Scientist: The target is a heavy-metal-associated domain-containing protein from Sphingomonadaceae: MMSRSIEGSTQSEETLSTMENGMETLDANMLLFSVKGMTCGSCAAHIERAVREVPGVVDVSVDRPTNQVRIKTSSDTGQADIFVRAIALAGYVAKRVAP

The starting design is a nanobody: QVQLQESGGGLVQAGGSLRLSCAASGGTDSIFAMAWFRQAPGKAREFAAGINIVLGRTDYEDSVKGRFTISRDNAKNTMYLQMNSLKPEDTAVYYCAADDNPTPHIDEEPVKYHYWGKGTQVTVSS

This is the structural model for those sequences.
Amino acid sequence: MMSRSIEGSTQSEETLSTMENGMETLDANMLLFSVKGMTCGSCAAHIERAVREVPGVVDVSVDRPTNQVRIKTSSDTGQADIFVRAIALAGYVAKRVAP
Amino acid sequence: QVQLQESGGGLVQAGGSLRLSCAASGGTDSIFAMAWFRQAPGKAREFAAGINIVLGRTDYEDSVKGRFTISRDNAKNTMYLQMNSLKPEDTAVYYCAADDNPTPHIDEEPVKYHYWGKGTQVTVSS
Repeated sequence: MMSRSIEGSTQSEETLSTMENGMETLDANMLLFSVKGMTCGSCAAHIERAVREVPGVVDVSVDRPTNQVRIKTSSDTGQADIFVRAIALAGYVAKRVAP
Repeated sequence: QVQLQESGGGLVQAGGSLRLSCAASGGTDSIFAMAWFRQAPGKAREFAAGINIVLGRTDYEDSVKGRFTISRDNAKNTMYLQMNSLKPEDTAVYYCAADDNPTPHIDEEPVKYHYWGKGTQVTVSS
């Protein structure tokens, strides 16, 4: 008796491949912020935790040398202001970097 | 200046449902949390449900858990309270409140909320 999970696993991988092939190449769902006040070793972790709790966040990368936060979101991007407020909850001031 | 306008109150029989709405306008990009408070006749205003609109966290008073659902439509700047399985004890004026202080928490104390609506009456008959 064959497992039904084989079909589910195949569908999940095809979905991931489809996003990787087409939608990820344009990075339309990427937001970049400049953050003030990242002066400590734990600052990056605090910001990352707050941002990851926002619904729709796929990935967060904090670059401490440049004081920048890169946020990848699901297809529902458009509200950069939410991330400014999320970073404010962590205690830091952020501004969106214009493309 | 943030302004809050409630709607959706009314008279309903026990076991019924109502959906309250709270439309926010003015300075809404400064709001971090919103909540519903209720005040029964002769009683103090008490917390019913709250939402942190940035993080999506929700909290409920114990007596409404499983019956009430709070949500927000960010595009419309509107918070909702879906009230199911209503009981006569739910009869109260329901107030929308908003907090503009950065906080990851949902405060249950009315003093923590800076903006208030005028309230909407909910009456649940036996």

How does it sit on the target?

Colleague: Numbering each chain sequentially, without an antibody scheme, it rests CDR1 and CDR2 against a helical surface. In CDR1, F32 lies against the target's R85 and L89, while D29 and I31 form backbone hydrogen bonds with R85. D29 is also near the target's like-charged D81. In CDR2, V54 contacts target R85, A86 and L89, L55 contacts target E53 and L89, and R57 forms a salt bridge with E53.

Every structure and effect here comes from computational prediction, with nothing measured in a lab.

Scientist: What does I31->L in CDR1 do?

Colleague: It is predicted to leave binding about the same. Both residues hydrogen-bond to target R85 through the backbone, which plausibly makes the side chain's branching unimportant. The starting design remains the baseline, the best so far against which each candidate is compared.

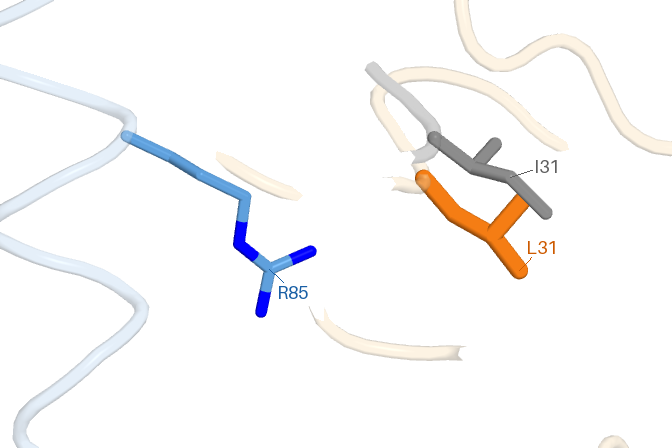
I31->L beside target R85, with the old side chain gray, the new one orange and the target blue. In every panel, a dashed line is a polar contact in that particular model; the text counts only contacts that most of the models share.

Scientist: And N52->H in CDR2?

Colleague: That is predicted to stabilize the complex. Asparagine has no consistent contact with the target, whereas histidine rests against its L89. The ring probably offers that hydrophobic side chain a broader surface. H52 joins the baseline.

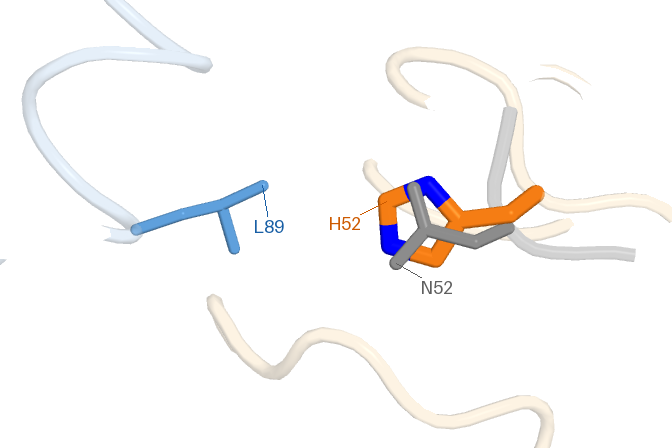
N52->H beside target L89.

Scientist: What about L55->Y + K112->G, in CDR2 and CDR3?

Colleague: This candidate is predicted to bind more weakly. In the baseline, L55 touches target E53 and L89, while K112 has no regular partner. The changed nanobody cannot be placed reliably, so its contacts are unknown. Tyrosine might crowd the site, or glycine might loosen CDR3, but their effects cannot be separated. Neither is kept.

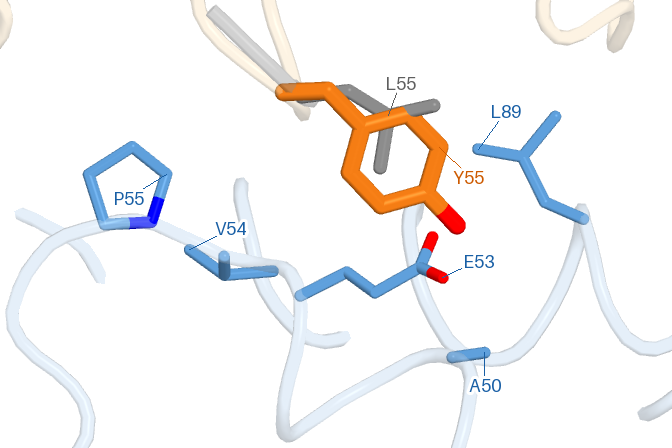
L55->Y with target A50, E53, V54, P55 and L89.

Scientist: How does F32->L in CDR1 fare?

Colleague: It is predicted to diminish binding sharply. Phenylalanine covers target R85 and L89, and with leucine no dependable bound arrangement emerges. Since leucine is hydrophobic too, the ring's size or flat face seems to matter. F32 stays.

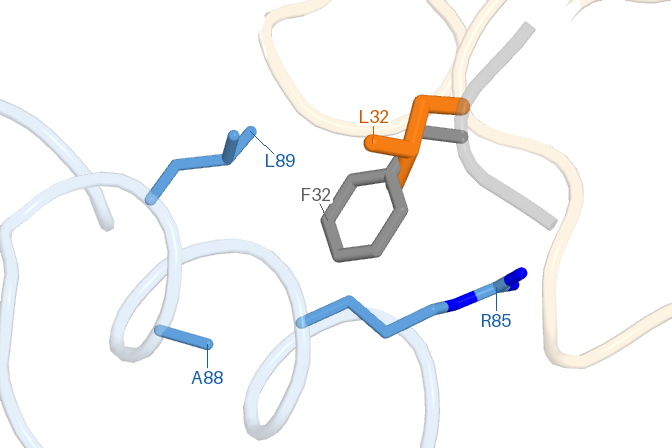
F32->L with target R85, A88 and L89.

Scientist: What happens with V54->Y in the binder's CDR2?

Colleague: The change is predicted to destabilize the complex severely. Valine nestles against target R85, A86 and L89, while the tyrosine candidate has no clear placement. A large ring may simply not fit so close to the helix. The baseline keeps valine.

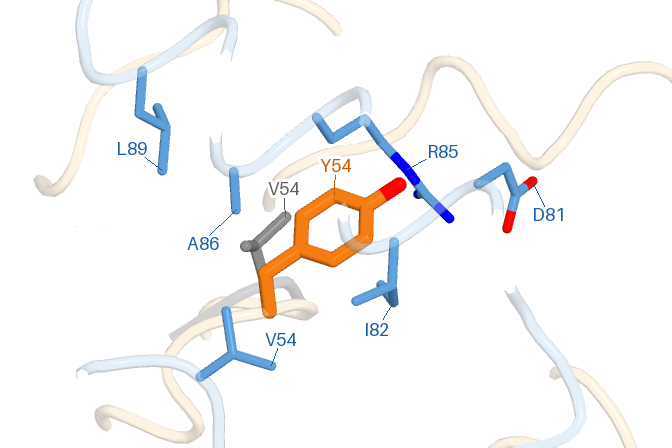
Binder V54->Y laid onto the earlier design's pose, with target V54, D81, I82, R85, A86 and L89.

Scientist: And F32->Y?

Colleague: It is predicted to bind about as tightly as the baseline. Tyrosine lies against target R85 and L89 just as phenylalanine does. This supports the idea that an aromatic ring suits the spot, with the hydroxyl adding no evident benefit. F32 is retained.

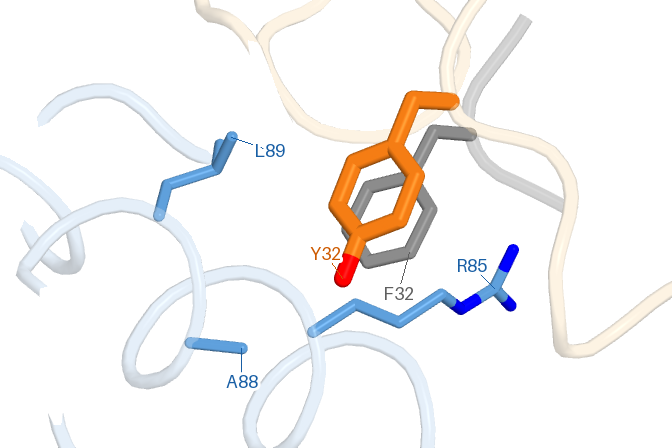
F32->Y with target R85, A88 and L89.

Scientist: What does F32->E do?

Colleague: That candidate is predicted to bind far more weakly. The ring that meets target R85 and L89 is gone, and no trustworthy arrangement takes its place. Glutamate could in principle pair with arginine, but it probably makes a poor cover for the neighbouring leucine. It is dropped.

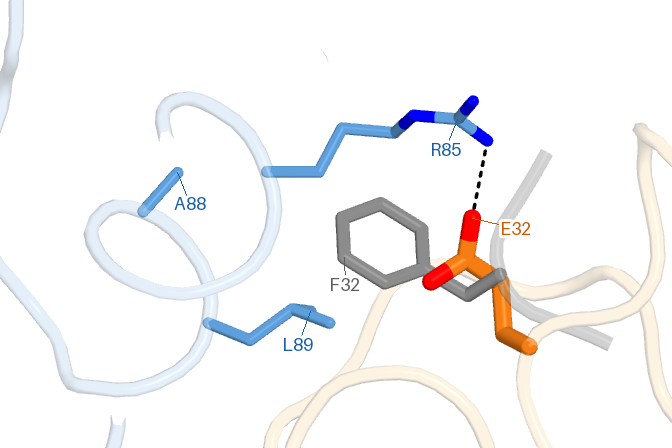
F32->E with target R85, A88 and L89.

Scientist: How about I31->L + P104->R, in CDR1 and CDR3?

Colleague: Together they are predicted to boost binding. L31 preserves the backbone hydrogen bond to target R85. P104 only grazes target L89, whereas the long, positive arginine reaches target E53 and forms a salt bridge. Because I31->L alone makes little difference in the starting design, arginine is the likelier source of the gain. Both changes enter the baseline.

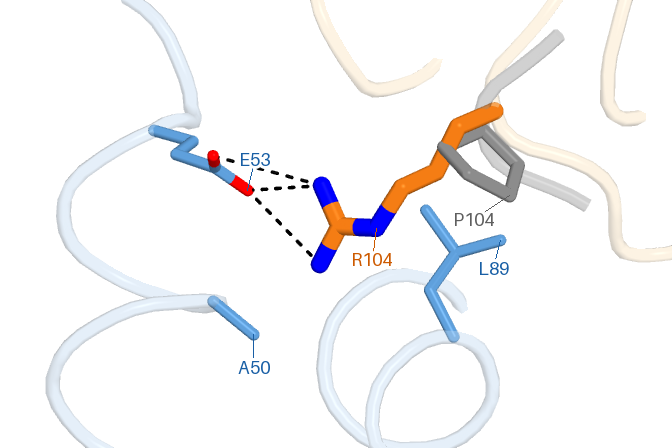
P104->R with target A50, E53 and L89.

Scientist: And F32->D on that baseline?

Colleague: It is predicted to destabilize the complex greatly. Phenylalanine's packing against target R85 and L89 gives way to an uncertain placement. Aspartate is short and charged, and like leucine and glutamate it lacks the ring this position appears to need. The baseline stands.

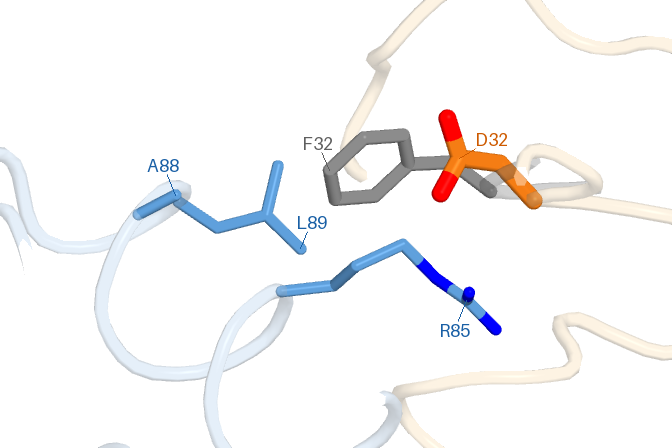
F32->D with target R85, A88 and L89.

Scientist: What comes of P102->I in CDR3?

Colleague: The nanobody is predicted to bind more tightly. Proline just brushes target L89, but isoleucine settles against both A88 and L89, a good match for their nonpolar side chains. The binder's R104 also gains contact with L89, so replacing proline may let the loop sit closer. I102 is carried forward.

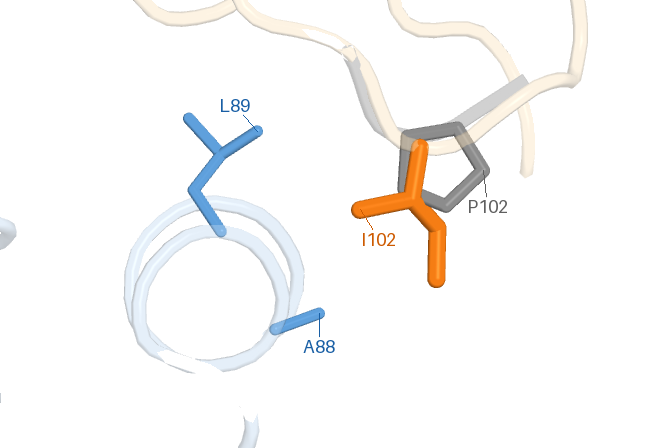
P102->I with target A88 and L89.

Scientist: What about H105->E, further along CDR3?

Colleague: It is predicted to diminish binding greatly. H105 has no lasting contact with the target, and the glutamate candidate cannot be positioned with confidence, so contacts do not explain this. A negative charge might disturb the loop or compete for the binder's R104, but that is conjecture. H105 stays.

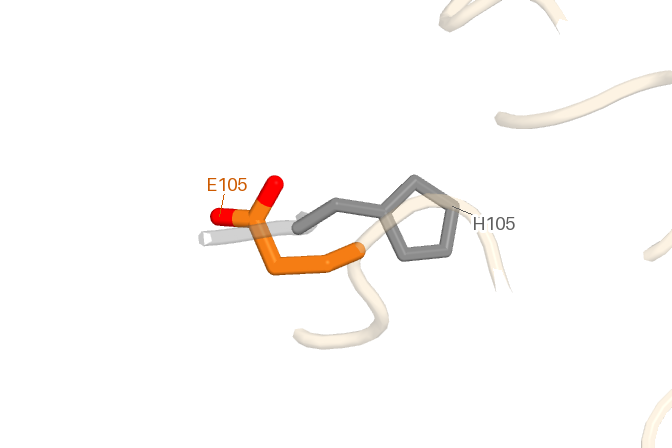
H105->E, with no target residue close enough to be drawn.

Scientist: And E108->R + H114->N, both in CDR3?

Colleague: The pair is predicted to leave the complex about as stable as before. Neither position engages the target consistently, before or after, which may be why even a charge reversal is tolerated. Neither change is adopted.

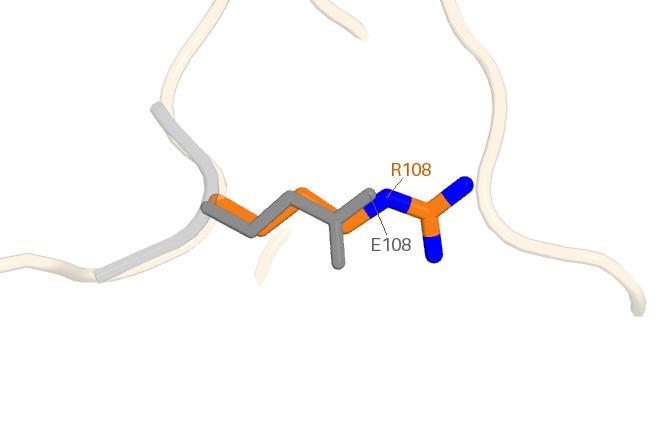
E108->R, with no target residue near enough to show.

Scientist: How does D29->W + L31->W in CDR1 fare?

Colleague: This candidate is predicted to bind much more weakly. In the baseline, both positions make backbone hydrogen bonds with target R85, and D29 rests against target D81 despite their shared charge. With the tryptophans, no reliable binding mode appears. Their bulk may displace the backbone and outweigh any relief of repulsion, though neither can be blamed individually. Both are discarded.

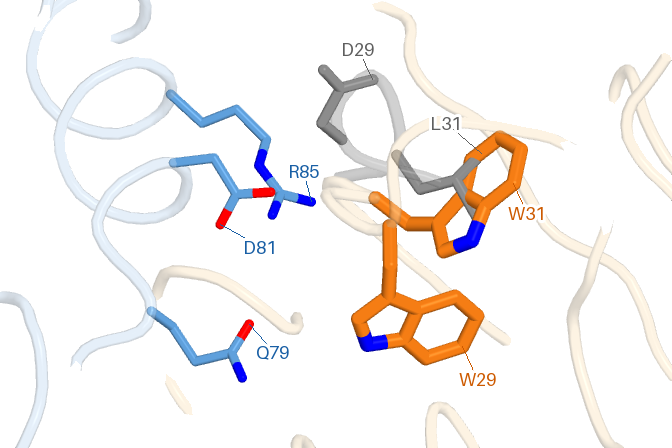
D29->W + L31->W laid onto the earlier design's pose, with target Q79, D81 and R85.

Scientist: What does I102->P + R104->K do in CDR3?

Colleague: It is predicted to destabilize the complex. Lysine maintains the salt bridge to target E53 but lacks arginine's contact with target L89. Proline gives up isoleucine's packing against A88 and only skims L89. The lost nonpolar contact is a likely cause, although this pair alone cannot show which change is responsible. The baseline is unchanged.

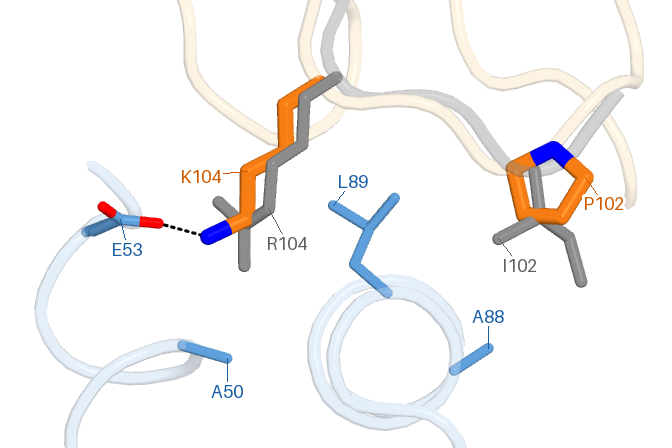
I102->P + R104->K with target A50, E53, A88 and L89.

Scientist: And R104->K by itself?

Colleague: Binding is predicted to hold steady. With I102 present, lysine both pairs with target E53 and lies against target L89, as arginine does. Either long, positive side chain seems to serve, which points to proline as the main cost in the previous candidate. R104 remains.

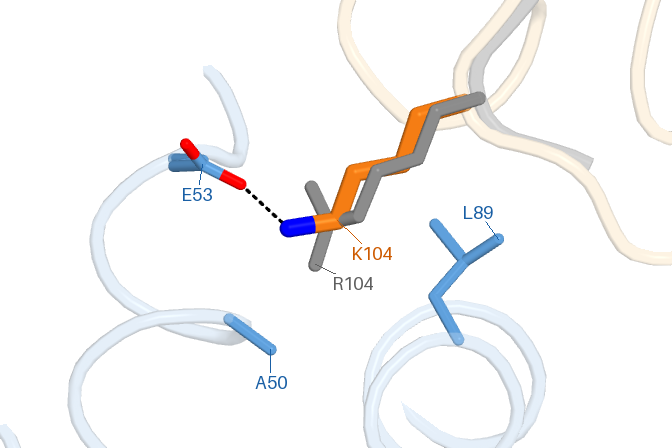
R104->K with target A50, E53 and L89.

Scientist: What about I102->F?

Colleague: That is predicted to diminish binding severely. Phenylalanine still touches target A88 and L89, but contacts vanish elsewhere. The binder's T28 loses its backbone hydrogen bond to target R85, D29 no longer rests against target D81, and R104 comes off L89. The larger ring may shift the whole nanobody, disturbing CDR1 as well as CDR3. I102 is kept.

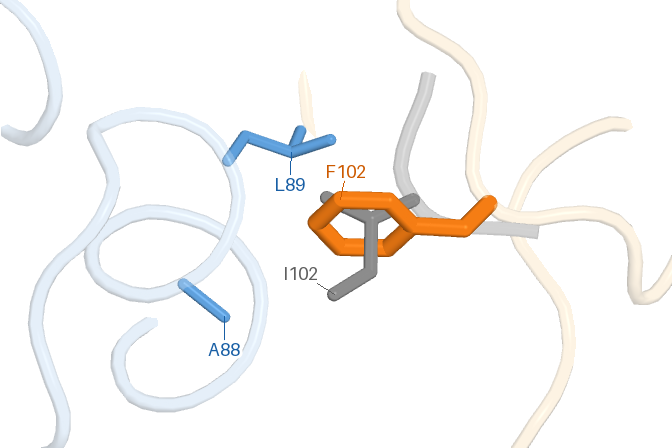
I102->F with target A88 and L89.

Scientist: Which design comes out best overall?

Colleague: The one carrying I31->L + N52->H + P102->I + P104->R: QVQLQESGGGLVQAGGSLRLSCAASGGTDSLFAMAWFRQAPGKAREFAAGIHIVLGRTDYEDSVKGRFTISRDNAKNTMYLQMNSLKPEDTAVYYCAADDNITRHIDEEPVKYHYWGKGTQVTVSS

It is predicted to bind far more tightly than the starting design, with moderate confidence in the modelled interface. Its framework residue N74 also touches target Q79 and forms a backbone hydrogen bond with it. The binder's H52 and R57 are no longer among the steady contacts, so their roles in this design are uncertain.

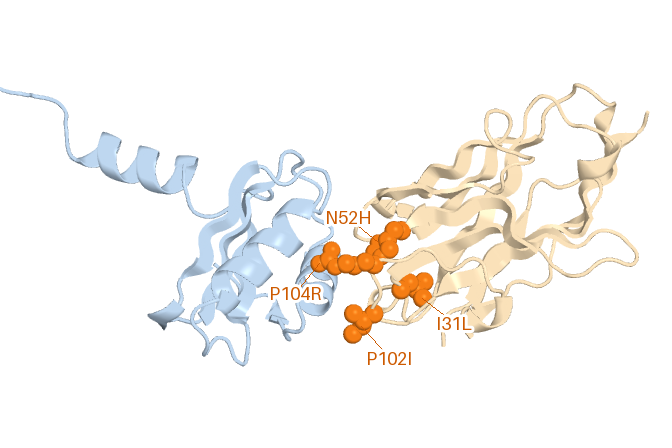
The final complex, with the target pale blue, the binder pale orange and side chains that differ from the start as orange spheres.

Scientist: So what does this target want from a binder?

Colleague: The predictions favor closely fitted hydrophobic side chains around the target's R85, A86, A88 and L89. On the binder, that means an aromatic ring at 32, either phenylalanine or tyrosine, a compact valine at 54 and isoleucine at 102. They also favor histidine over asparagine at 52, and arginine or lysine at 104 to pair with target E53. Leucine at 55 is worth retaining, though the evidence comes from a paired change. CDR1 holds target R85 through backbone hydrogen bonds at 28, 29 and 31, with isoleucine or leucine equally acceptable at 31.

They disfavor leucine or an acidic residue at 32, proline at 102 and, for unclear reasons, glutamate at 105. They also disfavor extra bulk in the form of tyrosine at 54, phenylalanine at 102, or tryptophans at 29 and 31 together. A side chain here seems to help most when it covers the target's nonpolar patch while leaving the other loops' contacts intact.